# Designing a minibinder against a BrnT family toxin

The target is a BrnT family toxin from Alphaproteobacteria, with the sequence: MDLDWHPAKSDKNLAERGFGFDCAALVFLGPVLAKVDGRADCGEVRVNALGEIDGVVYHVTYTDREEVRWIISARRADRKERRLWLAFLSNS

The starting design is a 90-residue minibinder, with the sequence: MSAKERRQEYRKLFIKALSEFKPEEIRKELSKISAREMMKAFDEGIEEAEKKKEEGKSEEILEKFEEEAEKKNTPFSKAMLKVVRVVLEQ

Predicted complex (target, then binder):
Amino acid sequence: MDLDWHPAKSDKNLAERGFGFDCAALVFLGPVLAKVDGRADCGEVRVNALGEIDGVVYHVTYTDREEVRWIISARRADRKERRLWLAFLSNS
Amino acid sequence: MSAKERRQEYRKLFIKALSEFKPEEIRKELSKISAREMMKAFDEGIEEAEKKKEEGKSEEILEKFEEEAEKKNTPFSKAMLKVVRVVLEQ
């Protein structure tokens, strides 16, 4: 699976949140809890994934275009999402 | 292509190369070195490869990374070598 993203969006994320999409992409090296975004009415299917990097849970939005995964956005998980993540791990 | 854009492309290639290993091998490596430390080591290795290439020492640096991949036989060392080969072909 190839990864891609818009460099300007990654740079903005780095400036505003302290990490770029290259860092966020590391969630895909481990287990992910993924859910299709029900608001995907822009002509493509978006997926929201929760994953863990160095003990920190992240929320990453992506869309798959054939064999390329496009990272659209990334942030740290909020409290509700961290609880979902812990429940997911306890059932794995 | 700017140096910044080139670095992002190399990071994409690195993550792709790592994703081709079994998940348990990646988890084992990440139990010994944090993801942050791994990416720092990757960036440093690529910077070293670029510097050696500019000095006309591509064969020297390639042999170094080939030897490390053979000795360590870890997902990181093998993925690093794959990306170093791309750097040296630029």
């Amino acid at each position: 699976m190839d990864l891609d993203w818009h460099p300007a969006k990654s740079d903005k994320n780095l400036a505003e949140r302290g990490f770029g999409f290259d860092c966020a992409a590391l969630v895909f090296l481990g287990p992910v809890l993924a859910k299709v975004d029900g608001r995907a009415d822009c002509g493509e299917v978006r997926v929201n994934a929760l994953g863990e990097i160095d003990g920190v849970v992240y929320h990453v939005t992506y869309t798959d275009r054939e064999e390329v995964r496009w990272i659209i956005s990334a942030r740290r998980a909020d409290r509700k999402e961290r609880r979902l993540w812990l429940a997911f791990l306890s059932n794995s | 292509m700017s140096a910044k854009e080139r670095r992002q492309e190399y990071r994409k290639l690195f993550i792709k190369a790592l994703s081709e290993f079994k998940p348990e091998e990646i988890r084992k490596e990440l139990s010994k070195i944090s993801a942050r430390e791994m990416m720092k080591a990757f960036d440093e290795g690529i910077e070293e490869a670029e510097k050696k290439k500019e000095e006309g020492k591509s064969e020297e640096i390639l042999e170094k990374f080939e030897e490390e991949a053979e000795k360590k036989n870890t997902p990181f060392s093998k993925a690093m070598l794959k990306v170093v080969r791309v750097v040296l072909e630029q």

The site on the target combines a hydrophobic surface, including L3, W5, L26 and L29, with the acidic residues D2, D4, D11, D22 and D54. From helix 1 of the binder, I15 rests against target L3 and L26, and L18 against L29. Along the same helix, K4, R11, K12 and K16 form salt bridges with target D11, D22, D4 and D2, respectively. From helix 3, binder M39 meets target L26, while A35 and R36 make backbone hydrogen bonds to D54.

All structures and outcomes described here are computed predictions, not measurements. In each step, a script makes one or more replacements in the best design so far, called the parent.

Step 1. Computed against the parent, K16→A is flat for binding. The helix 1 lysine lies against target D2 and pairs with its charge, whereas alanine only grazes M1 and D2. This salt bridge appears dispensable, perhaps because water competes well for both partners. The parent is kept.

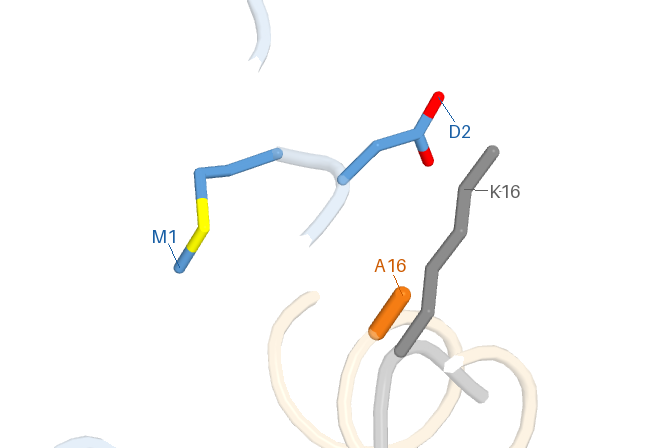
K16→A beside target M1 and D2, with the old side chain in gray, the new one in orange and the target's residues in blue. The close-ups each come from a single predicted structure, whose polar contacts are dashed; the text goes by what most predictions agree on, which may be fewer bonds.

Step 2. In the model, I26→V renders the binder less sticky toward the target. On binder helix 2, isoleucine scarcely reaches target L29, and the smaller valine settles against it. The added contact does not explain the loss, though the missing methyl group might matter within the binder's own fold. Isoleucine stays.

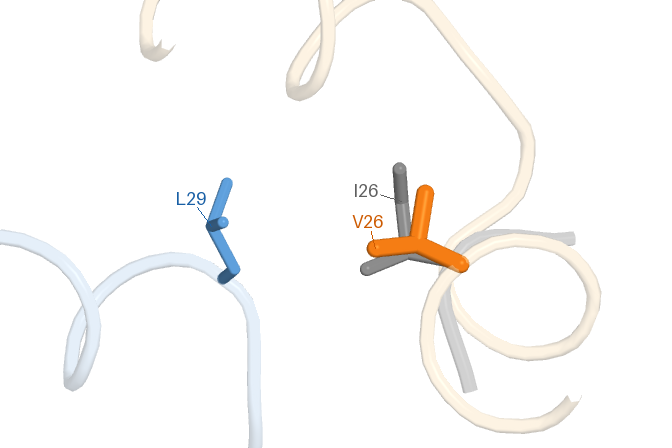
I26→V in the binder, next to target L29.

Step 3. Consider I15→F, which is predicted to hurt binding severely. Isoleucine, on helix 1, sits against target L3 and L26. Phenylalanine keeps L3 but trades L26 for A25 and L29, and the binder shifts on the target. Binder I26 now meets target L29, and L30 and A35 meet I53, but K16 comes away from D2 and helix 3 loses its backbone hydrogen bonds to D54. The ring seems to find room only by displacing other parts of the interface, and it is not adopted.

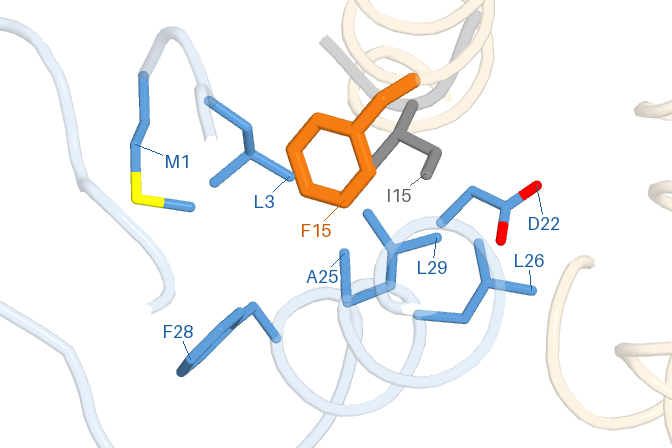
I15→F among target M1, L3, D22, A25, L26, F28 and L29.

Step 4. With K12→N, binding drops steeply, according to the model. The parent's lysine extends from helix 1 along target D4 and W5 and forms a salt bridge with D4. The variant cannot be placed on the target with confidence. Asparagine is both shorter and uncharged, so it probably supplies neither the packing nor the ion pair. The parent is unchanged.

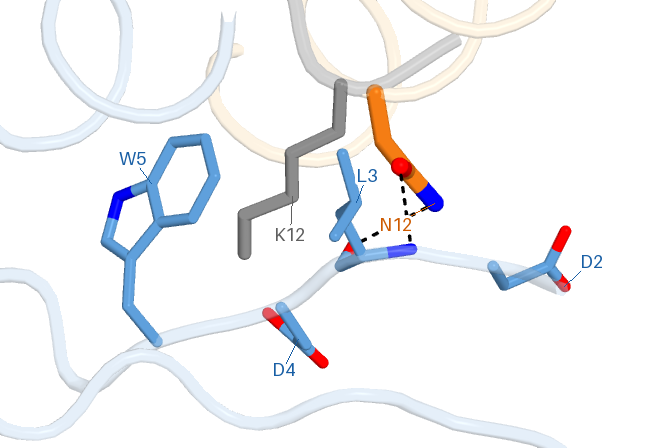
K12→N with target D2, L3, D4 and W5.

Step 5. Computed against the parent, I15→A is strongly negative for binding. No reliable bound arrangement emerges. A lone methyl group presumably cannot cover target L3 and L26 as isoleucine does, which suggests that the interface depends on burying this nonpolar patch. I15 is retained.

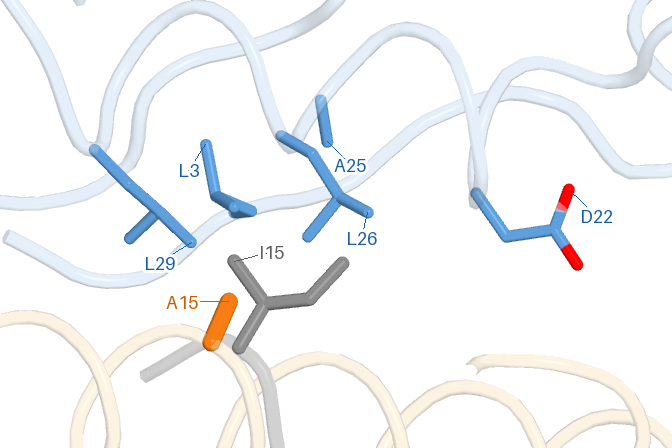
I15→A facing target L3, D22, A25, L26 and L29.

Step 6. I15→L leaves the binder with a weaker predicted hold on the target. Leucine maintains the contact with target L3 but loses L26, and new packing between binder I26 and target L29 does not compensate. Since leucine and isoleucine are isomers, the position seems sensitive to where the side chain branches as well as to its size. The parent stands.

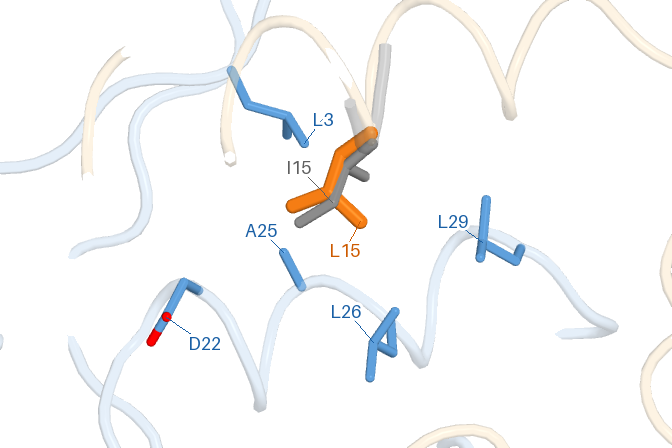
I15→L with target L3, D22, A25, L26 and L29.

Step 7. Take K12→D, which is expected to hurt binding greatly. The model finds no dependable way to seat this variant. A short, negative side chain replaces the long, positive one that lies on target D4 and W5, so attraction to D4 probably turns into repulsion. Lysine is kept.

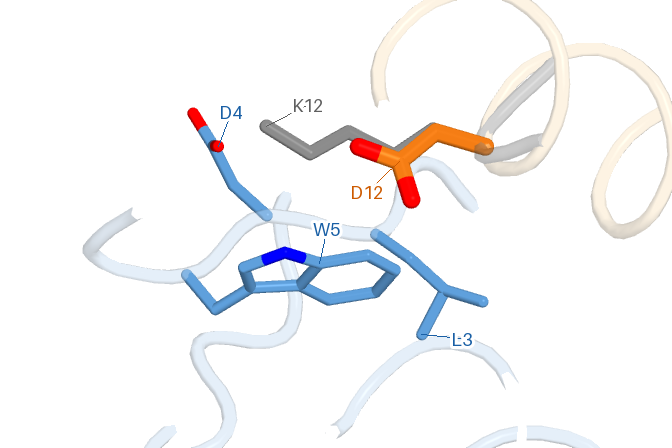
K12→D near target L3, D4 and W5, with the variant laid onto the parent's pose.

Step 8. On trying S19→M, modelled binding rises. The helix 1 serine only brushes target M1 and L29, while methionine reaches L3 and F28 and packs against them. A long, flexible, nonpolar side chain plausibly covers hydrophobic surface that the small polar one leaves unused. This design becomes the parent.

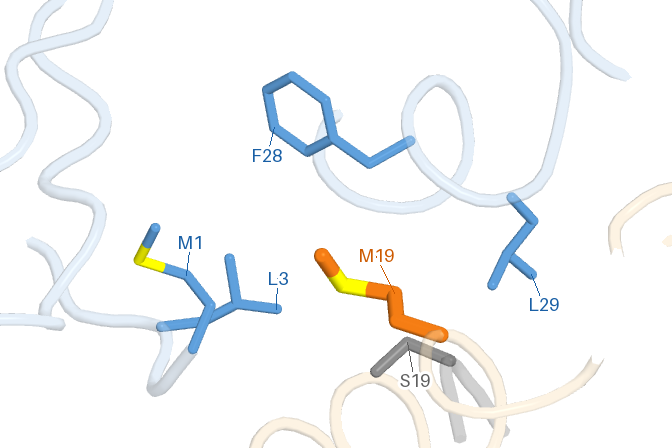
S19→M beside target M1, L3, F28 and L29.

Step 9. Computed against the new parent, A35→K is positive for binding. Alanine, on helix 3, offers only a backbone hydrogen bond to target D54. Lysine preserves that bond, lays its hydrocarbon stem against target L26, L29 and I53, and donates hydrogen bonds to the backbone of L26 and E52. Binder R36 also gains a hydrogen bond to target Y58. Lysine probably suits this spot because it can cross a nonpolar surface and still satisfy the carbonyl oxygens beyond. K35 is carried forward with M19.

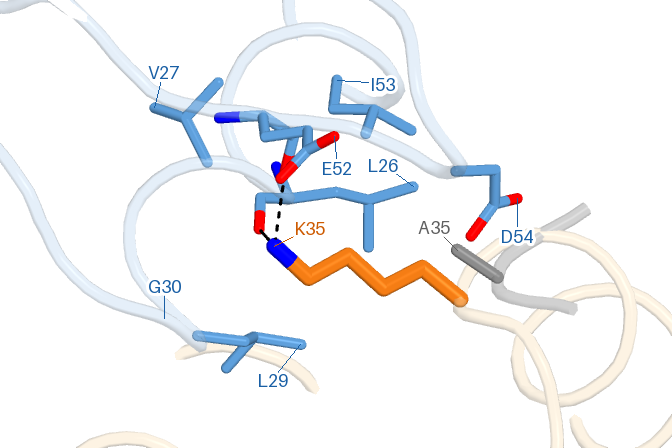
A35→K among target L26, V27, L29, G30, E52, I53 and D54.

Step 10. In the model, K12→L renders the binder far less sticky toward the target. Leucine still touches target D4 and W5 and adds L3, but it cannot form the salt bridge with D4. Nearby, binder Q8 gains a hydrogen bond to target D11, and K16 and M19 gain contact with L3, while I15 loses L3 and K16 loses M1. Nonpolar packing appears to be a poor substitute for the charge at position 12. The replacement is discarded.

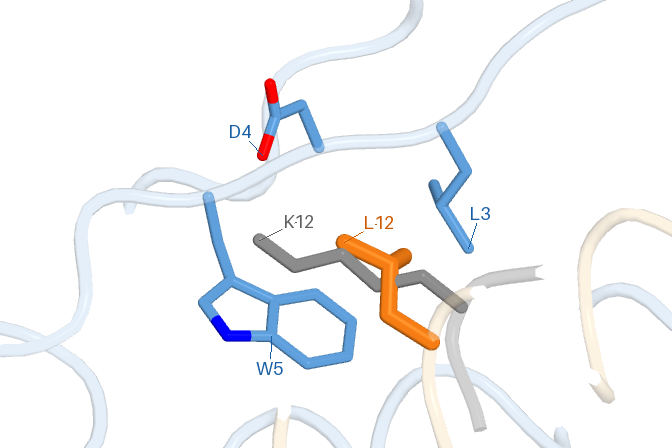
K12→L against target L3, D4 and W5.

Step 11. Consider K12→M, which is predicted to hurt binding. Methionine also lies against target L3, D4 and W5 without a salt bridge. Binder Q8 picks up hydrogen bonds to target S10 and D11, and K16 loses its contact with M1. The penalty is smaller than with leucine, possibly because an unbranched chain better imitates the lysine stem, but the charged tip again seems to be missed. K12 remains.

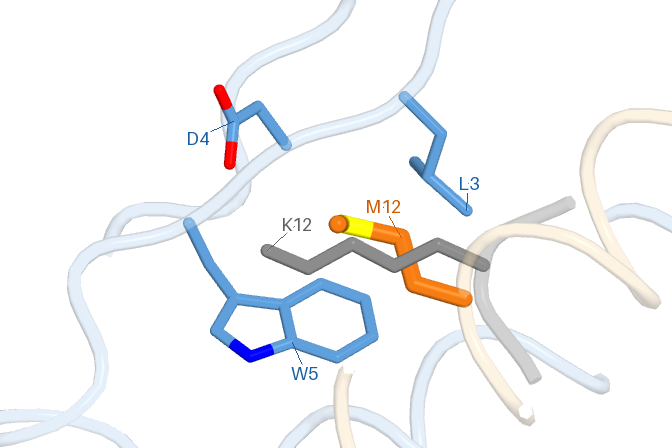
K12→M against target L3, D4 and W5.

Step 12. With R11→N/K16→F/S34→Y/R36→H, predicted binding falls sharply. In the parent, R11 and K16 pair with target D22 and D2, the loop residue S34 skims D54, and R36 hydrogen bonds to D54 and Y58. The variant's placement is too uncertain to assign new contacts. Stripping several positive charges from a face that meets an acidic site is a plausible cause, but no single replacement can be blamed. None is kept.

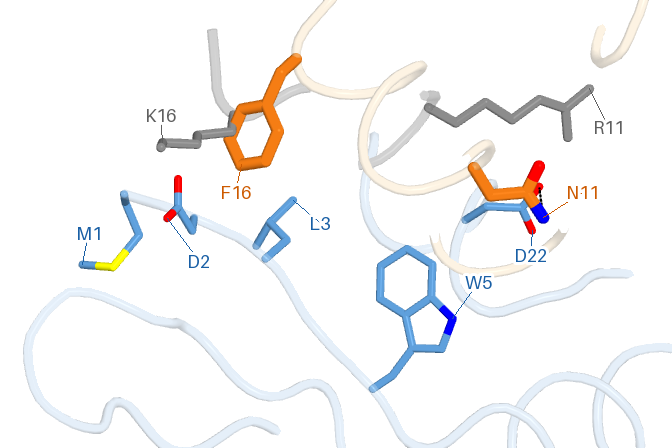
K16→F and R11→N with target M1, D2, L3, W5 and D22.

Step 13. Computed against the parent, R36→Y is neutral for binding. On helix 3, tyrosine gives up the arginine's hydrogen bond to target Y58 and instead rests against C23, I53 and D54. The backbone hydrogen bond to D54 survives. The new packing may offset the lost polar contact, or the backbone may simply matter more here than the side chain. The parent keeps R36.

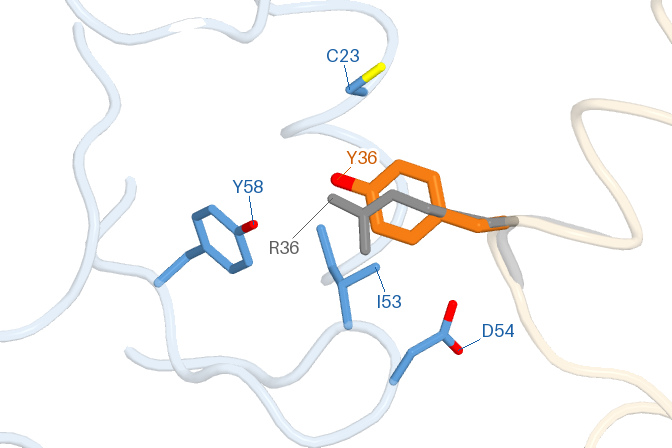
R36→Y beside target C23, I53, D54 and Y58.

Step 14. K35→F leaves the binder with a much weaker predicted hold on the target. Phenylalanine makes none of the lysine's hydrogen bonds to target L26, E52 and D54, and lies against D22, C23 and L26 in a shifted complex. Helix 1 finds some new contacts, including Q8 with target P7, but loses the salt bridge from K4 to D11 and the packing of R11 on D22 and K12 on D4. A rigid ring with no hydrogen bond donor apparently cannot occupy the lysine's place. K35 stays.

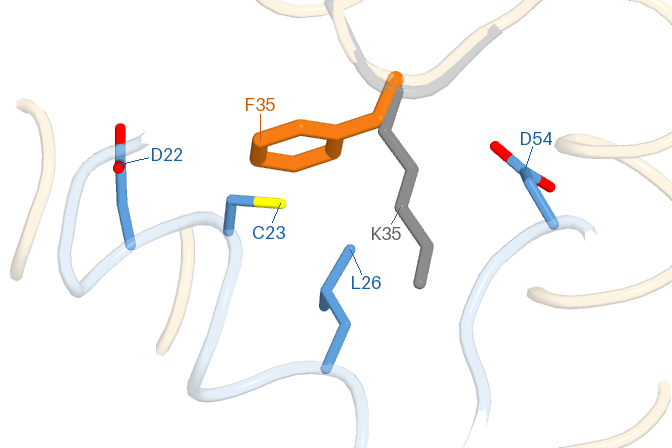
K35→F with target D22, C23, L26 and D54, with the parent binder laid onto the new pose.

Step 15. Take M1→R/Q8→E/K16→G/P23→R, which together are predicted to help binding. Binder positions 1, in a loop, and 23, on helix 2, make no lasting contact with the target before or after. On helix 1, E8 keeps the glutamine's hydrogen bond to target W5, adds one to S10 and packs against W5 and D22, although its charge sits close to D11 and D22. G16 gives up the salt bridge to target D2 and only grazes M1 and L3. Elsewhere, binder K12 gains contact with target L3, I15 with L29, and M19 with M1. Helix 1 may be seating more closely, but the gain cannot be assigned to any one replacement. All four pass into the new parent.

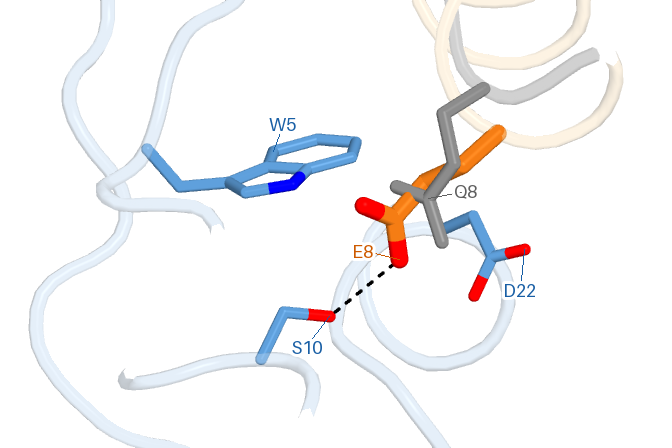
Q8→E beside target W5, S10 and D22.

Step 16. On trying K4→E/E8→D/K12→D/R36→M, modelled binding drops a long way. Binder positions 4 and 12 exchange their salt bridges with target D11 and D4 for like-charge encounters. The shorter D8 loses the hydrogen bonds to target W5 and S10 while staying near D11 and D22. M36 keeps the backbone bond to target D54 and touches C23 and I53, but loses the bond to Y58. Binder M19 and I26 also part from target R69 and L29, respectively. Accumulated repulsion along helix 1 is a likely cause, though the replacements are not separated here. The parent is retained.

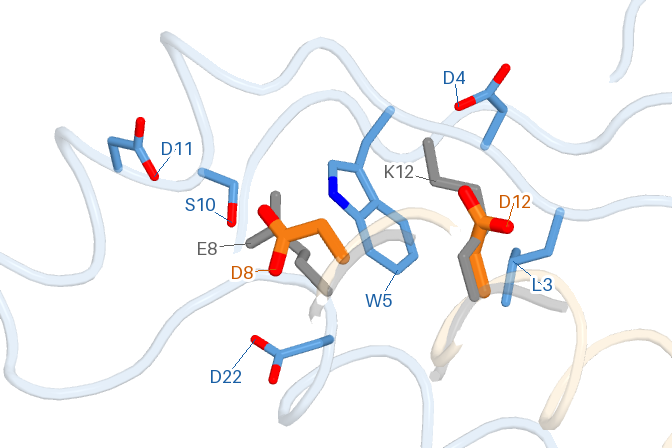
E8→D and K12→D with target L3, D4, W5, S10, D11 and D22.

Step 17. Computed against the parent, L18→V is flat for binding. Valine reaches from helix 1 to target L29 as leucine does, although binder M19 loses its contact with target R69. A smaller aliphatic side chain seems sufficient here but brings no advantage, so L18 stays.

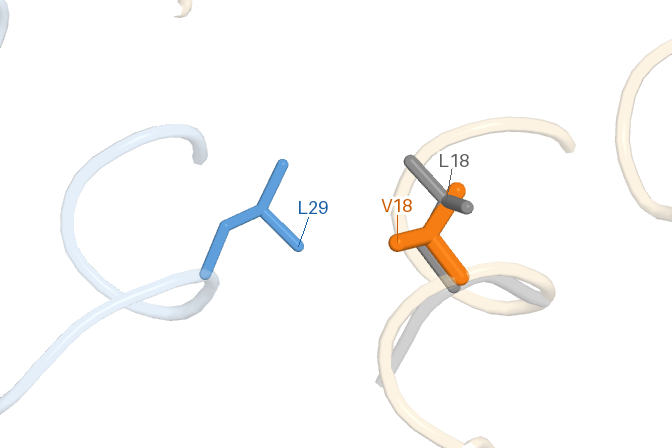
L18→V next to target L29.

Step 18. In the model, K4→D renders the binder about as sticky toward the target as before. The salt bridge from helix 1 to target D11 disappears, and the aspartate makes no persistent contact. Binder E8 also loses its hydrogen bond to target W5, and R36 its packing against I53. Position 4 probably lies far enough toward the edge of the interface for a short acidic side chain to stay clear of D11. The parent is unchanged.

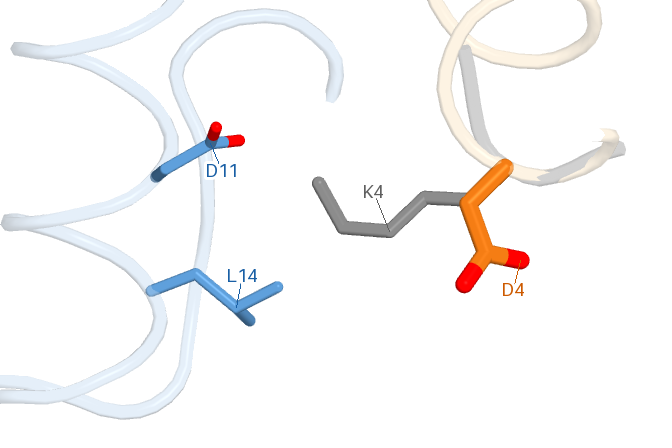
K4→D near target D11 and L14.

Step 19. Consider I15→Y, which is expected to hurt binding. Tyrosine touches the same target residues as isoleucine does in this parent, L3, A25, L26 and L29, and adds a hydrogen bond to the backbone of D22. However, binder E8 loses its packing against target W5 and its hydrogen bond to S10, and K12 loses L3. As with phenylalanine, the ring seems to be accommodated at the expense of other contacts. Isoleucine is kept.

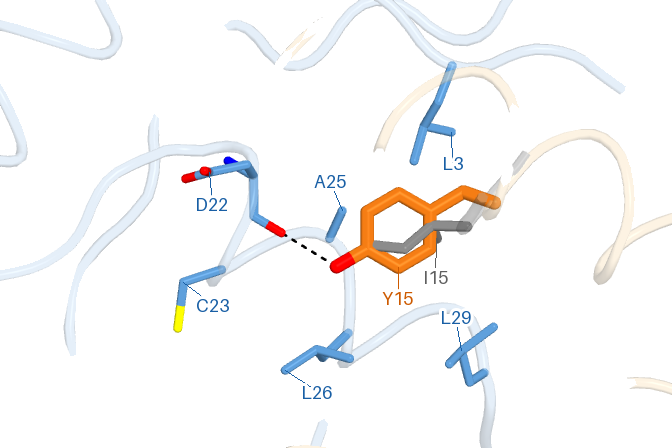
I15→Y among target L3, D22, C23, A25, L26 and L29.

The best design overall is the one formed in step 15, which carries M1→R/Q8→E/K16→G/S19→M/P23→R/A35→K relative to the start. It is predicted to bind far better than the starting design, and its interface is modelled with confidence.

Its sequence is: RSAKERREEYRKLFIGALMEFKREEIRKELSKISKREMMKAFDEGIEEAEKKKEEGKSEEILEKFEEEAEKKNTPFSKAMLKVVRVVLEQ

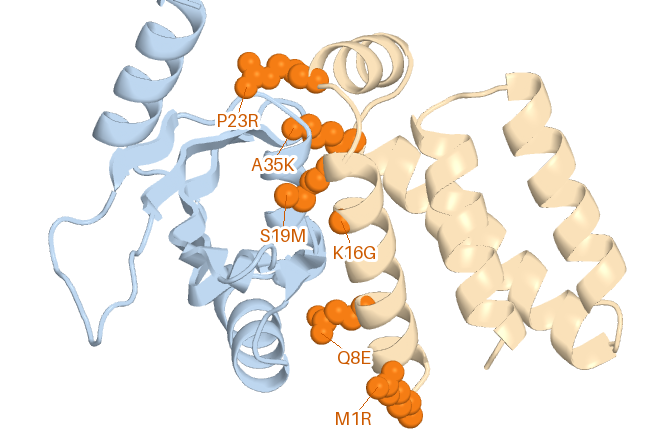
The whole final complex, with the target in pale blue, the binder in pale orange and the side chains that differ from the start as orange spheres.

Against this target, the predictions favor a binder that covers the hydrophobic surface around L3, L26 and L29 with closely fitted side chains and sets a positive charge beside D4. On binder helix 1, positions 12 and 15 are the most demanding of those tested. Position 12 favors lysine, whose stem lies along target W5 and whose tip pairs with D4. Position 15 favors isoleucine over a smaller side chain, its own isomer and the aromatic rings tried. Methionine at binder position 19 extends the nonpolar coverage to target F28. On helix 3, lysine at 35 combines packing with hydrogen bonds to the target's backbone, while positions 35 and 36 hold target D54 through backbone hydrogen bonds.

Other binder positions allow more freedom. Predicted binding changes little without the salt bridge from K4 or K16, or with valine at 18 or tyrosine at 36. E8 and G16 are supported only as part of a group, and the contacts of R11 and M39 are not tested in isolation. The predictions disfavor neutral or acidic residues at 12, aromatic rings at 15 or 35, trimming binder I15 or I26, and combined replacements that remove several positive charges from the binding face.